The target is a GGDEF domain-containing protein from Thermosulfurimonas.

Target sequence: MLKDPLTNFWNLRGLQRIFDHVIKKYIYSEDYLLLTFYVLLPGDKQFKPFINSILRACAHFLRGLFSPKDFFTRPQEKTFAIICVGRAIQEIQELIERLKGKSFPCRIGHHRLSIRYLVGGTNILGADSLPLVLERALSAAQKGTFIRV

Starting antibody Fv, numbered sequentially along each chain: VH: DVQLQESGPSLVKPSQTLSLTCSVTGDSMDVIYLSWIRKFPGNRLEYMGFVLFNGLTGYNPSLKSRISITRDTSKNQYYLDLNSVTTEDTATYYCANEPNGYWGQGTLVTVSA VL: DIVLTQSPATLSVTPGNSVSLSCRASQSENALSHWYQQKSHESPRLLIKYNSFRVSGIPSRFSGSGSGTDFTLSINSVETEDFGMYFCQQLYGNHRTFGGGTKLEIK

The two are predicted to dock like this:
């Protein structure tokens, strides 16, 4: 119900609860930043049966990039959203610069794939709603940047 | 790219329910939610509400008692129902994912006896 | 209730001159603003989002600024294709309120 069964990341409903009960409660005493990763799935029909494996590989990749204290979510099929806790904006901007234009490896039986993604992020305001923050971070991902508001 | 297209009746009688459909085609990378927005005669825009892809909604408080926005995941369609319409509901209705610049062409709905 | 006031209601300008369109919200919180252009018989066109982020494909003569309750769309060196209606939209929580619009017309 609150977890994505494919990756065991929080689903959108789980993310909404985190946003309402944790982030909004502590927004003035903790630093929260939201990063989105949008997976660029292969268009070739031969990889269509392996989409779930690609998404699980993305989850594994993200676990290695972020702290266990961060919130790991997958609110949409190809969209991952990581809520970074206690990180400075400049630190995350530098991370985005290092990650944009890169790929992660995915092994599916005998196949070895390099999976591309878009990455972007934004800070969270007290006046935000979750749809607004997600849209802003996705807009940032289209340009490989951080939208500071 | 994403394309949005509104469909439904162009004429509705007062007190009836206005029902519109938005059909979404193309790659939906950017569609976290879908909004309904209307333009009255005289060029005034009104945000009506949204639905997230998981079914959660947010409505304009002035419409909250009359509005329902829903989706059908199997058809990639979104619906607007506006109950108990009056002539004041005559407007061009748009479905949109407005922050990403995706808008339907709009459909004029006239409420008239 | 959120009231969003756009001014002026009509702005007459000679092509080549610069203009600023104002949008003021009745709330004082950290709201965000989008700016749209709408020409006759067309759907609205997003120009600026999140106060100052210009949408891809929008000419650099368009810029947005402001925070809190006061937001501005600036058009540097207006061109003939820029005439039409301009709307701001305030984003605050689940509210996405539109202003009444500013008509930009040839002087």
């Amino acid at each position: 119900m609150l977890k994505d069964p494919l990756t065991n990341f929080w689903n959108l409903r789980g993310l909404q609860r985190i946003f309402d009960h944790v982030i909004k409660k502590y927004i003035y005493s903790e630093d929260y930043l939201l990063l989105t990763f949008y997976v660029l799935l292969p268009g070739d029909k031969q990889f269509k049966p392996f989409i779930n494996s690609i998404l699980r590989a993305c989850a594994h990749f993200l676990r290695g990039l972020f702290s266990p204290k961060d919130f790991f979510t997958r609110p949409q099929e190809k969209t991952f959203a990581i809520i970074c806790v206690g990180r400075a904006i400049q630190e995350i901007q530098e991370l985005i610069e290092r990650l944009k234009g890169k790929s992660f490896p995915c092994r599916i039986g005998h196949h070895r794939l390099s999976i591309r993604y878009l990455v972007g992020g934004t800070n969270i305001l007290g006046a935000d709603s979750l749809p607004l923050v997600l849209e802003r971070a996705l807009s940032a991902a289209q340009k490989g940047t951080f939208i500071r508001v | 790219d994403v394309q949005l297209q509104e469909s439904g009746p162009s004429l509705v009688k007062p007190s009836q329910t206005l029902s519109l459909t938005c059909s979404v085609t193309g790659d939906s990378m950017d569609v976290i939610y879908l909004s309904w927005i209307r333009k009255f005669p005289g060029n005034r825009l009104e945000y009506m509400g949204f639905v997230l892809f998981n079914g959660l909604t947010g409505y304009n408080p002035s419409l909250k008692s009359r509005i329902s926005i829903t989706r059908d995941t199997s058809k990639n369609q979104y619906y607007l129902d506006l109950n108990s319409v009056t002539t004041e509901d005559t407007a061009t209705y748009y479905c949109a994912n407005e922050p990403n610049g995706y808008w339907g062409q709009g459909t004029l709905v006239t409420v008239s006896a | 209730d959120i009231v969003l006031t756009q001014s002026p209601a009509t702005l007459s300008v000679t092509p080549g001159n610069s203009v600023s369109l104002s949008c003021r919200a009745s709330q004082s919180e950290n709201a965000l603003s989008h700016w749209y252009q709408q020409k006759s018989h067309e759907s609205p066109r997003l120009l600026i989002k999140y106060n100052s982020f210009r949408v891809s494909g929008i000419p650099s003569r368009f810029s947005g600024s402001g925070s809190g309750t006061d937001f501005t769309l600036s058009i540097n060196s207006v061109e003939t294709e820029d005439f039409g209606m301009y709307f701001c939209q305030q984003l605050y929580g689940n509210h996405r309120t539109f202003g009444g619009g500013t008509k930009l017309e040839i002087k």

Every structure and binding effect described here is predicted by computation rather than measured.

The first trial makes the replacement light-chain Tyr50→Glu in CDR-L2. The tyrosine hydrogen-bonds to the backbone of target Arg136 and lies against both that residue and Ile147. Relative to the starting design, the predicted interaction is much weaker, and the variant cannot be placed reliably on the target. An acid near an arginine may look attractive, but it probably cannot make up for the lost ring. The starting design remains the template, the best design so far, which changes only when a trial improves on it.

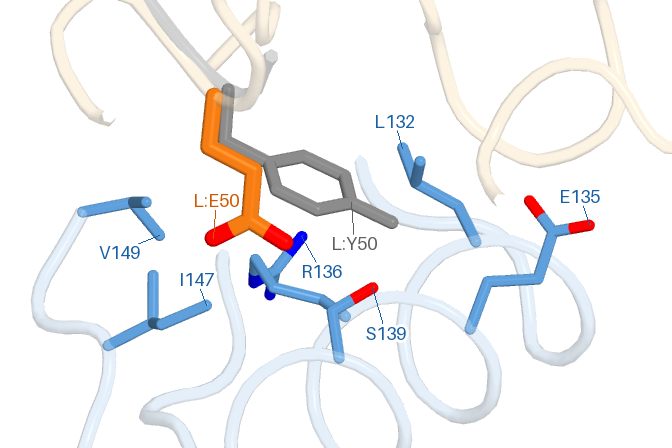
Light-chain Tyr50→Glu laid onto the template's pose, with the old side chain gray, the new one orange, and target residues including Arg136 and Ile147 blue. These views use one predicted model apiece and draw its polar contacts as dashes; a bond that most other predictions lack is treated as absent in the text.

Heavy-chain Met29→Phe alters a CDR-H1 residue that rests on target Tyr38. For predicted binding, the replacement is neutral, and methionine stays. The phenylalanine keeps that contact and also reaches target Leu118, Leu138 and Gln142, so touching more residues does not by itself improve a design.

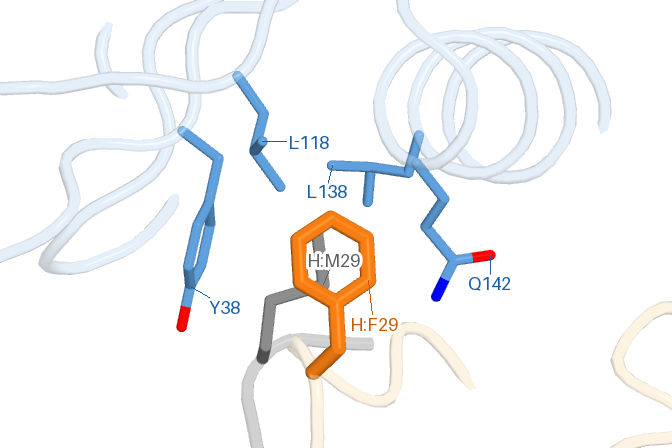
Heavy-chain Met29→Phe among target Tyr38, Leu118, Leu138 and Gln142.

In CDR-L3, light-chain Arg96→Trp replaces a residue that only grazes target Ser129, Pro131, Leu132 and Glu135. Note that this is expected to weaken the complex greatly. No dependable bound arrangement emerges. The rigid indole may fit poorly, or the arginine's charge may matter near the target's acidic Glu135.

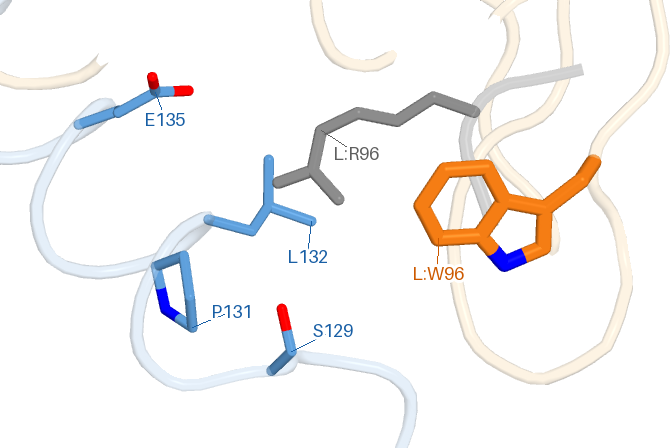
Light-chain Arg96→Trp laid onto the template's pose, near target Ser129, Pro131, Leu132 and Glu135.

Heavy-chain Met29→Tyr returns to the methionine beside target Tyr38. Relative to the template, the modelled interaction is neither stronger nor weaker. The new residue lies against target Tyr38 and adds a backbone hydrogen bond to it. Methionine, phenylalanine and tyrosine fare alike, suggesting that several large side chains can cover this patch adequately.

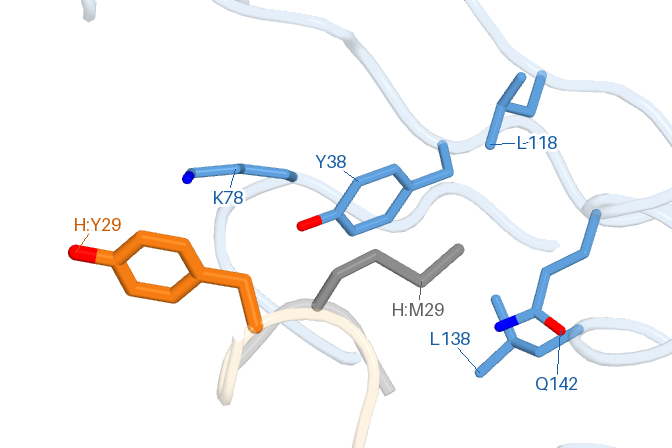
Heavy-chain Met29→Tyr with target Tyr38, Lys78 and their neighbours.

Light-chain Asn30→Gly removes a CDR-L1 side chain that touches target Leu125. For predicted binding, the replacement is beneficial, and it enters the template. Glycine makes only faint contact with target Leu125 and Ala127. The gain may come from taking a polar amide away from a hydrophobic residue, or from giving the loop backbone more freedom to settle.

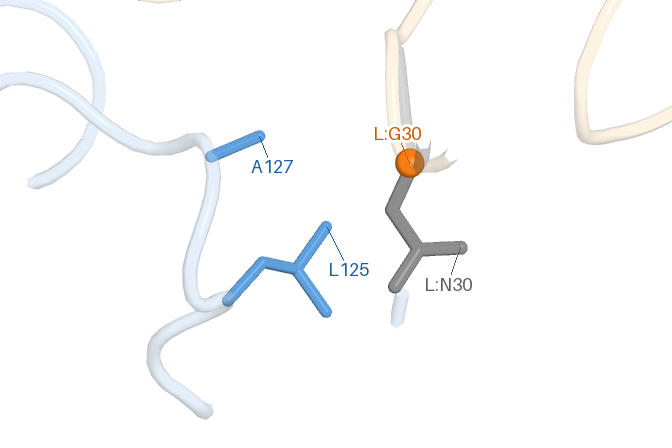
Light-chain Asn30→Gly beside target Leu125 and Ala127.

Next is heavy-chain Ile32→Leu in CDR-H1. In the new template, the isoleucine contacts target Glu135 and Leu138 and forms a backbone hydrogen bond to Glu135. The replacement is expected to weaken the complex. Leucine retains only the Leu138 contact. Elsewhere, heavy-chain Asp30 loses its hydrogen bond to target Thr79, and light-chain Leu32 leaves target Leu125. Since both side chains are hydrophobic and equal in size, isoleucine's branching near the backbone probably suits this target helix better.

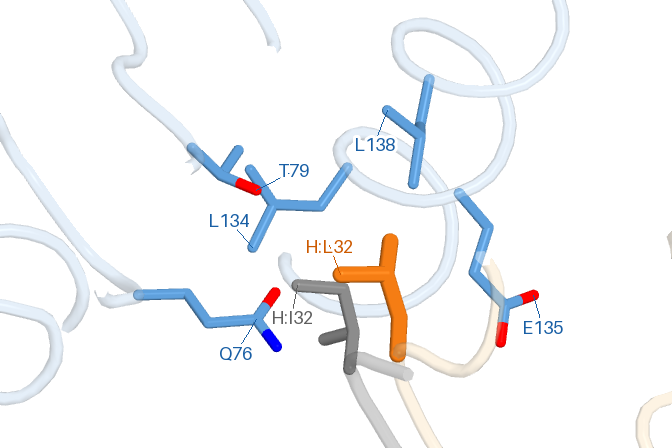
Heavy-chain Ile32→Leu near target Leu134, Glu135 and Leu138.

Heavy-chain Pro99→Ile changes a CDR-H3 residue that just brushes target Glu135. Relative to the template, the computed interaction is weaker. Isoleucine touches the same glutamate just as lightly, so the contacts do not explain the loss. Proline's restricted backbone may help shape this short loop.

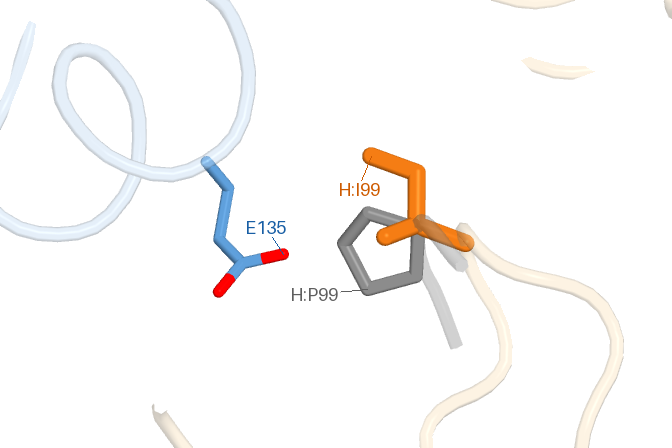
Heavy-chain Pro99→Ile beside target Glu135.

One position along, heavy-chain Asn100→Ser shortens a side chain that hydrogen-bonds to target Glu135. For modelled binding, this is detrimental. Serine finds no lasting contact with the target, and light-chain Lys49 loses its hydrogen bond to target Ser139. Although still polar, serine is probably too short to span the gap.

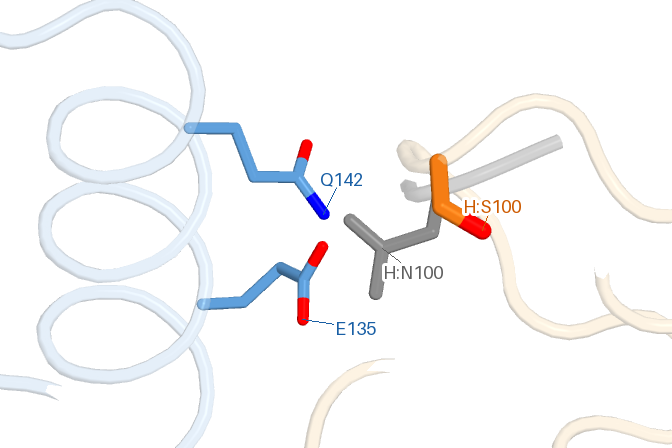
Heavy-chain Asn100→Ser with target Glu135 and Gln142.

Light-chain Tyr92→Val takes away a CDR-L3 ring at a position that meets target Ala127. Note that this is expected to leave the complex about as stable, so tyrosine stays. Valine hardly reaches the alanine, which suggests that this contact contributes little.

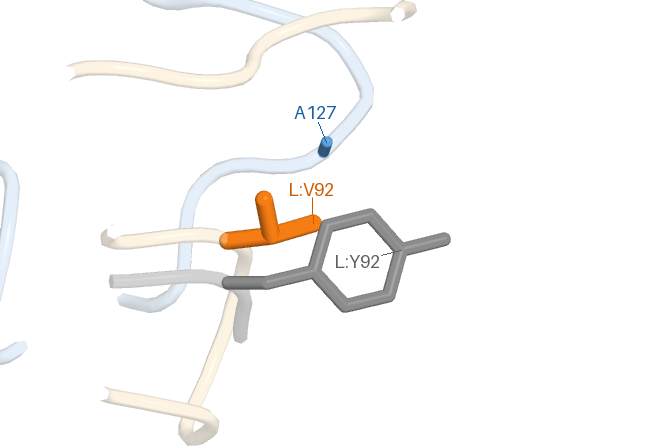
Light-chain Tyr92→Val beside target Ala127.

Light-chain Tyr50→Phe removes only the hydroxyl from the residue that lies against target Arg136 and hydrogen-bonds to its backbone. Relative to the template, the predicted interaction is about equally strong, and tyrosine is retained. Phenylalanine lacks the hydrogen bond but contacts target Leu132, Glu135 and Arg136. Light-chain Phe53 gains a contact with target Ser139, while heavy-chain Phe53 leaves target Pro75 and light-chain Leu32 leaves target Leu125. The ring appears to matter more than its hydroxyl.

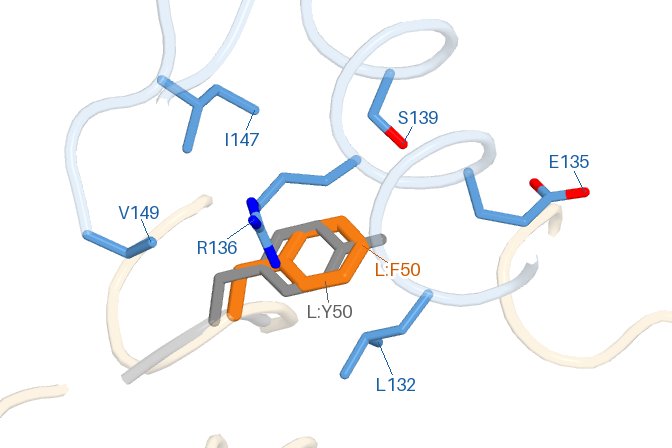
Light-chain Tyr50→Phe near target Leu132, Glu135 and Arg136.

Light-chain Tyr50→His puts a different ring in place of the same tyrosine against target Arg136. For predicted binding, this is highly detrimental, and the antibody's position on the target becomes uncertain. Histidine is aromatic but smaller and more polar. Together with the glutamate and phenylalanine results, this points to a need for a broad, largely hydrophobic ring.

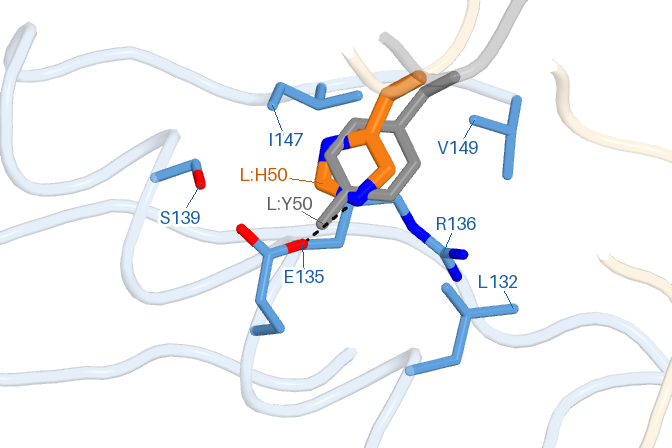
Light-chain Tyr50→His with target Leu132, Arg136 and Ile147.

Also in CDR-L2, light-chain Phe53→Glu replaces a ring resting on target Ile147. This is expected to weaken the complex greatly. Glutamate still touches the isoleucine, so the contact alone does not account for the result. The likely cost is chemical: a carboxylate gives up surrounding water and gets little back from a hydrocarbon surface.

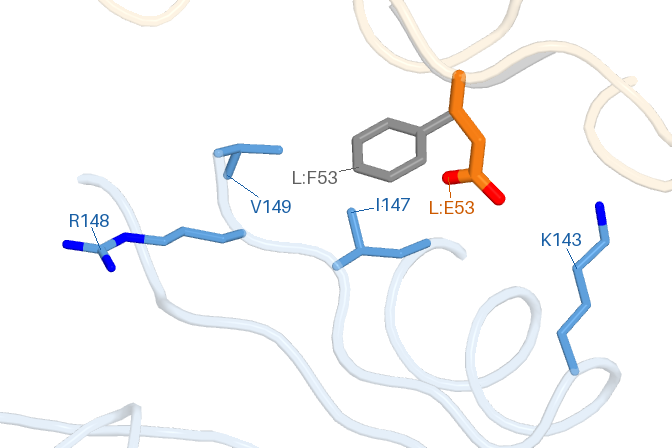
Light-chain Phe53→Glu near target Lys143, Ile147, Arg148 and Val149.

Light-chain Arg96→Met revisits the arginine, which now lightly touches target Ser129, Pro131 and Leu132. Relative to the template, the modelled interaction is much weaker. Methionine settles against target Leu132, but light-chain Tyr50 loses its hydrogen bond to target Arg136, and heavy-chain Phe53 loses contact with target Pro75. Both tryptophan and this flexible side chain do badly, so arginine's charge or hydrogen bonding is a likelier explanation than size alone.

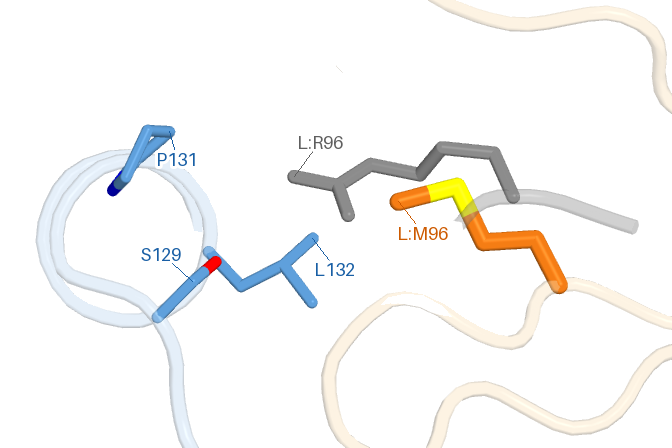
Light-chain Arg96→Met beside target Ser129, Pro131 and Leu132.

In the same loop, light-chain Asn94→His exchanges a residue that hydrogen-bonds to target Ser129. For computed binding, the replacement is detrimental. Histidine merely skims the serine and the bond disappears, probably because the ring cannot put a polar atom where the amide does.

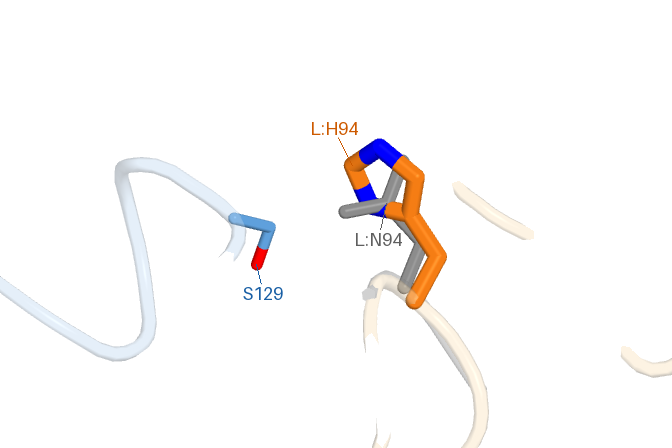
Light-chain Asn94→His beside target Ser129.

Heavy-chain Gly55→Glu adds a side chain at a CDR-H2 position with no consistent target contact. Note that this is expected to strengthen the complex greatly, and it joins the template. The glutamate lies against target Leu12, presumably through its methylene groups. Nearby, heavy-chain Leu52 gains a contact with target Leu134, and heavy-chain Phe53 with target Thr79. Heavy-chain Asp30 trades its contacts with target Gln76 and Thr79 for a salt bridge to target Lys78, while heavy-chain Ile32 no longer presses on target Glu135. The benefit may therefore come from a resettling of both loops as much as from the new side chain's own contact.

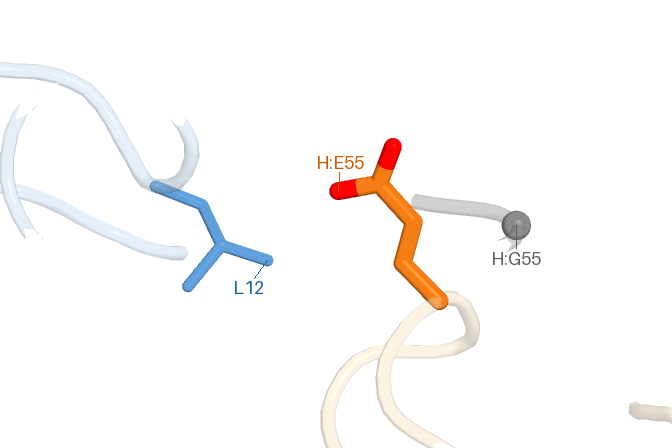
Heavy-chain Gly55→Glu beside target Leu12.

Heavy-chain Val31→Ser changes a CDR-H1 residue that has no persistent contact with the target. Relative to the template, the predicted interaction is essentially unchanged, and valine stays. Serine does not engage the target either. Heavy-chain Met29 gains a contact with target Ala141, heavy-chain Leu52 leaves target Pro131, and heavy-chain Asp30 loses its backbone hydrogen bond to target Tyr38 and its salt bridge to target Lys78. That salt bridge is thus unlikely to be the sole source of the preceding gain.

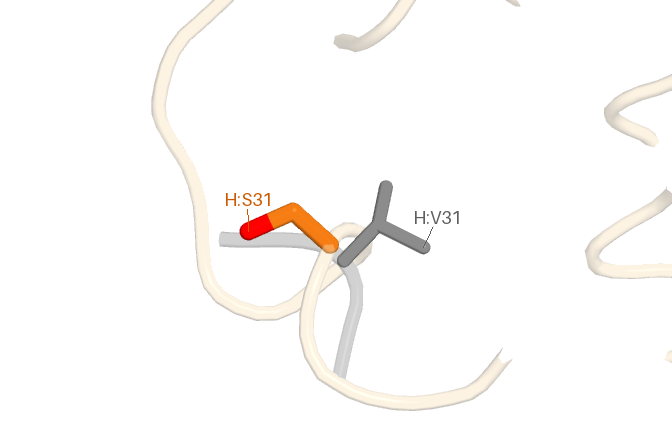
Heavy-chain Val31→Ser, with no target residue close enough to draw.

The best design overall carries light-chain Asn30→Gly and heavy-chain Gly55→Glu, and is predicted to bind much better than the starting antibody.

Final design: VH: DVQLQESGPSLVKPSQTLSLTCSVTGDSMDVIYLSWIRKFPGNRLEYMGFVLFNELTGYNPSLKSRISITRDTSKNQYYLDLNSVTTEDTATYYCANEPNGYWGQGTLVTVSA VL: DIVLTQSPATLSVTPGNSVSLSCRASQSEGALSHWYQQKSHESPRLLIKYNSFRVSGIPSRFSGSGSGTDFTLSINSVETEDFGMYFCQQLYGNHRTFGGGTKLEIK

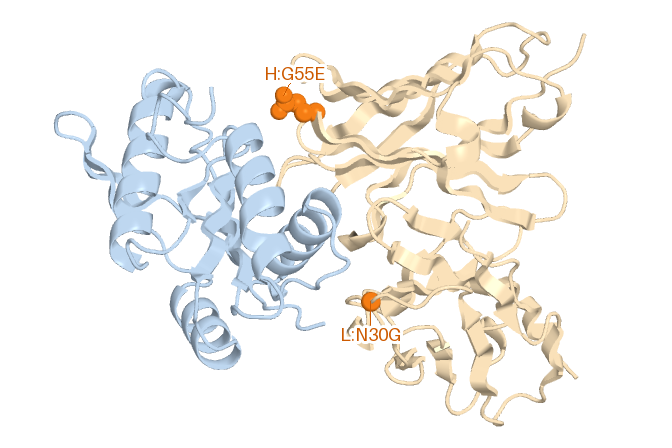
The whole final complex, with the target pale blue, the antibody pale orange and the side chains that differ from the start as orange spheres.

The predictions favor a binder that covers the target's helical stretch from Pro131 to Gln142, and the surfaces beside it, with hydrophobic side chains and well-placed hydrogen bonds. On the light chain, they favor tyrosine or phenylalanine at 50 against target Arg136, phenylalanine at 53 against target Ile147, asparagine at 94 for target Ser129, and glycine at 30. Light-chain Arg96 is worth keeping despite its slight contact.

On the heavy chain, they favor isoleucine at 32 against target Leu138, proline at 99, and asparagine at 100, which hydrogen-bonds to target Ser139 in the final model. Glutamate suits position 55 beside target Leu12, where neighbouring heavy-chain Leu52 and Phe53 make broad contact, although neither is varied here. Heavy-chain 29 and 31 and light-chain 92 tolerate the replacements tried.

The predictions argue most strongly against glutamate or histidine at light-chain 50, glutamate at light-chain 53, and tryptophan or methionine at light-chain 96. They also disfavor seemingly mild changes of shape or reach at heavy-chain 32 and 100 and light-chain 94.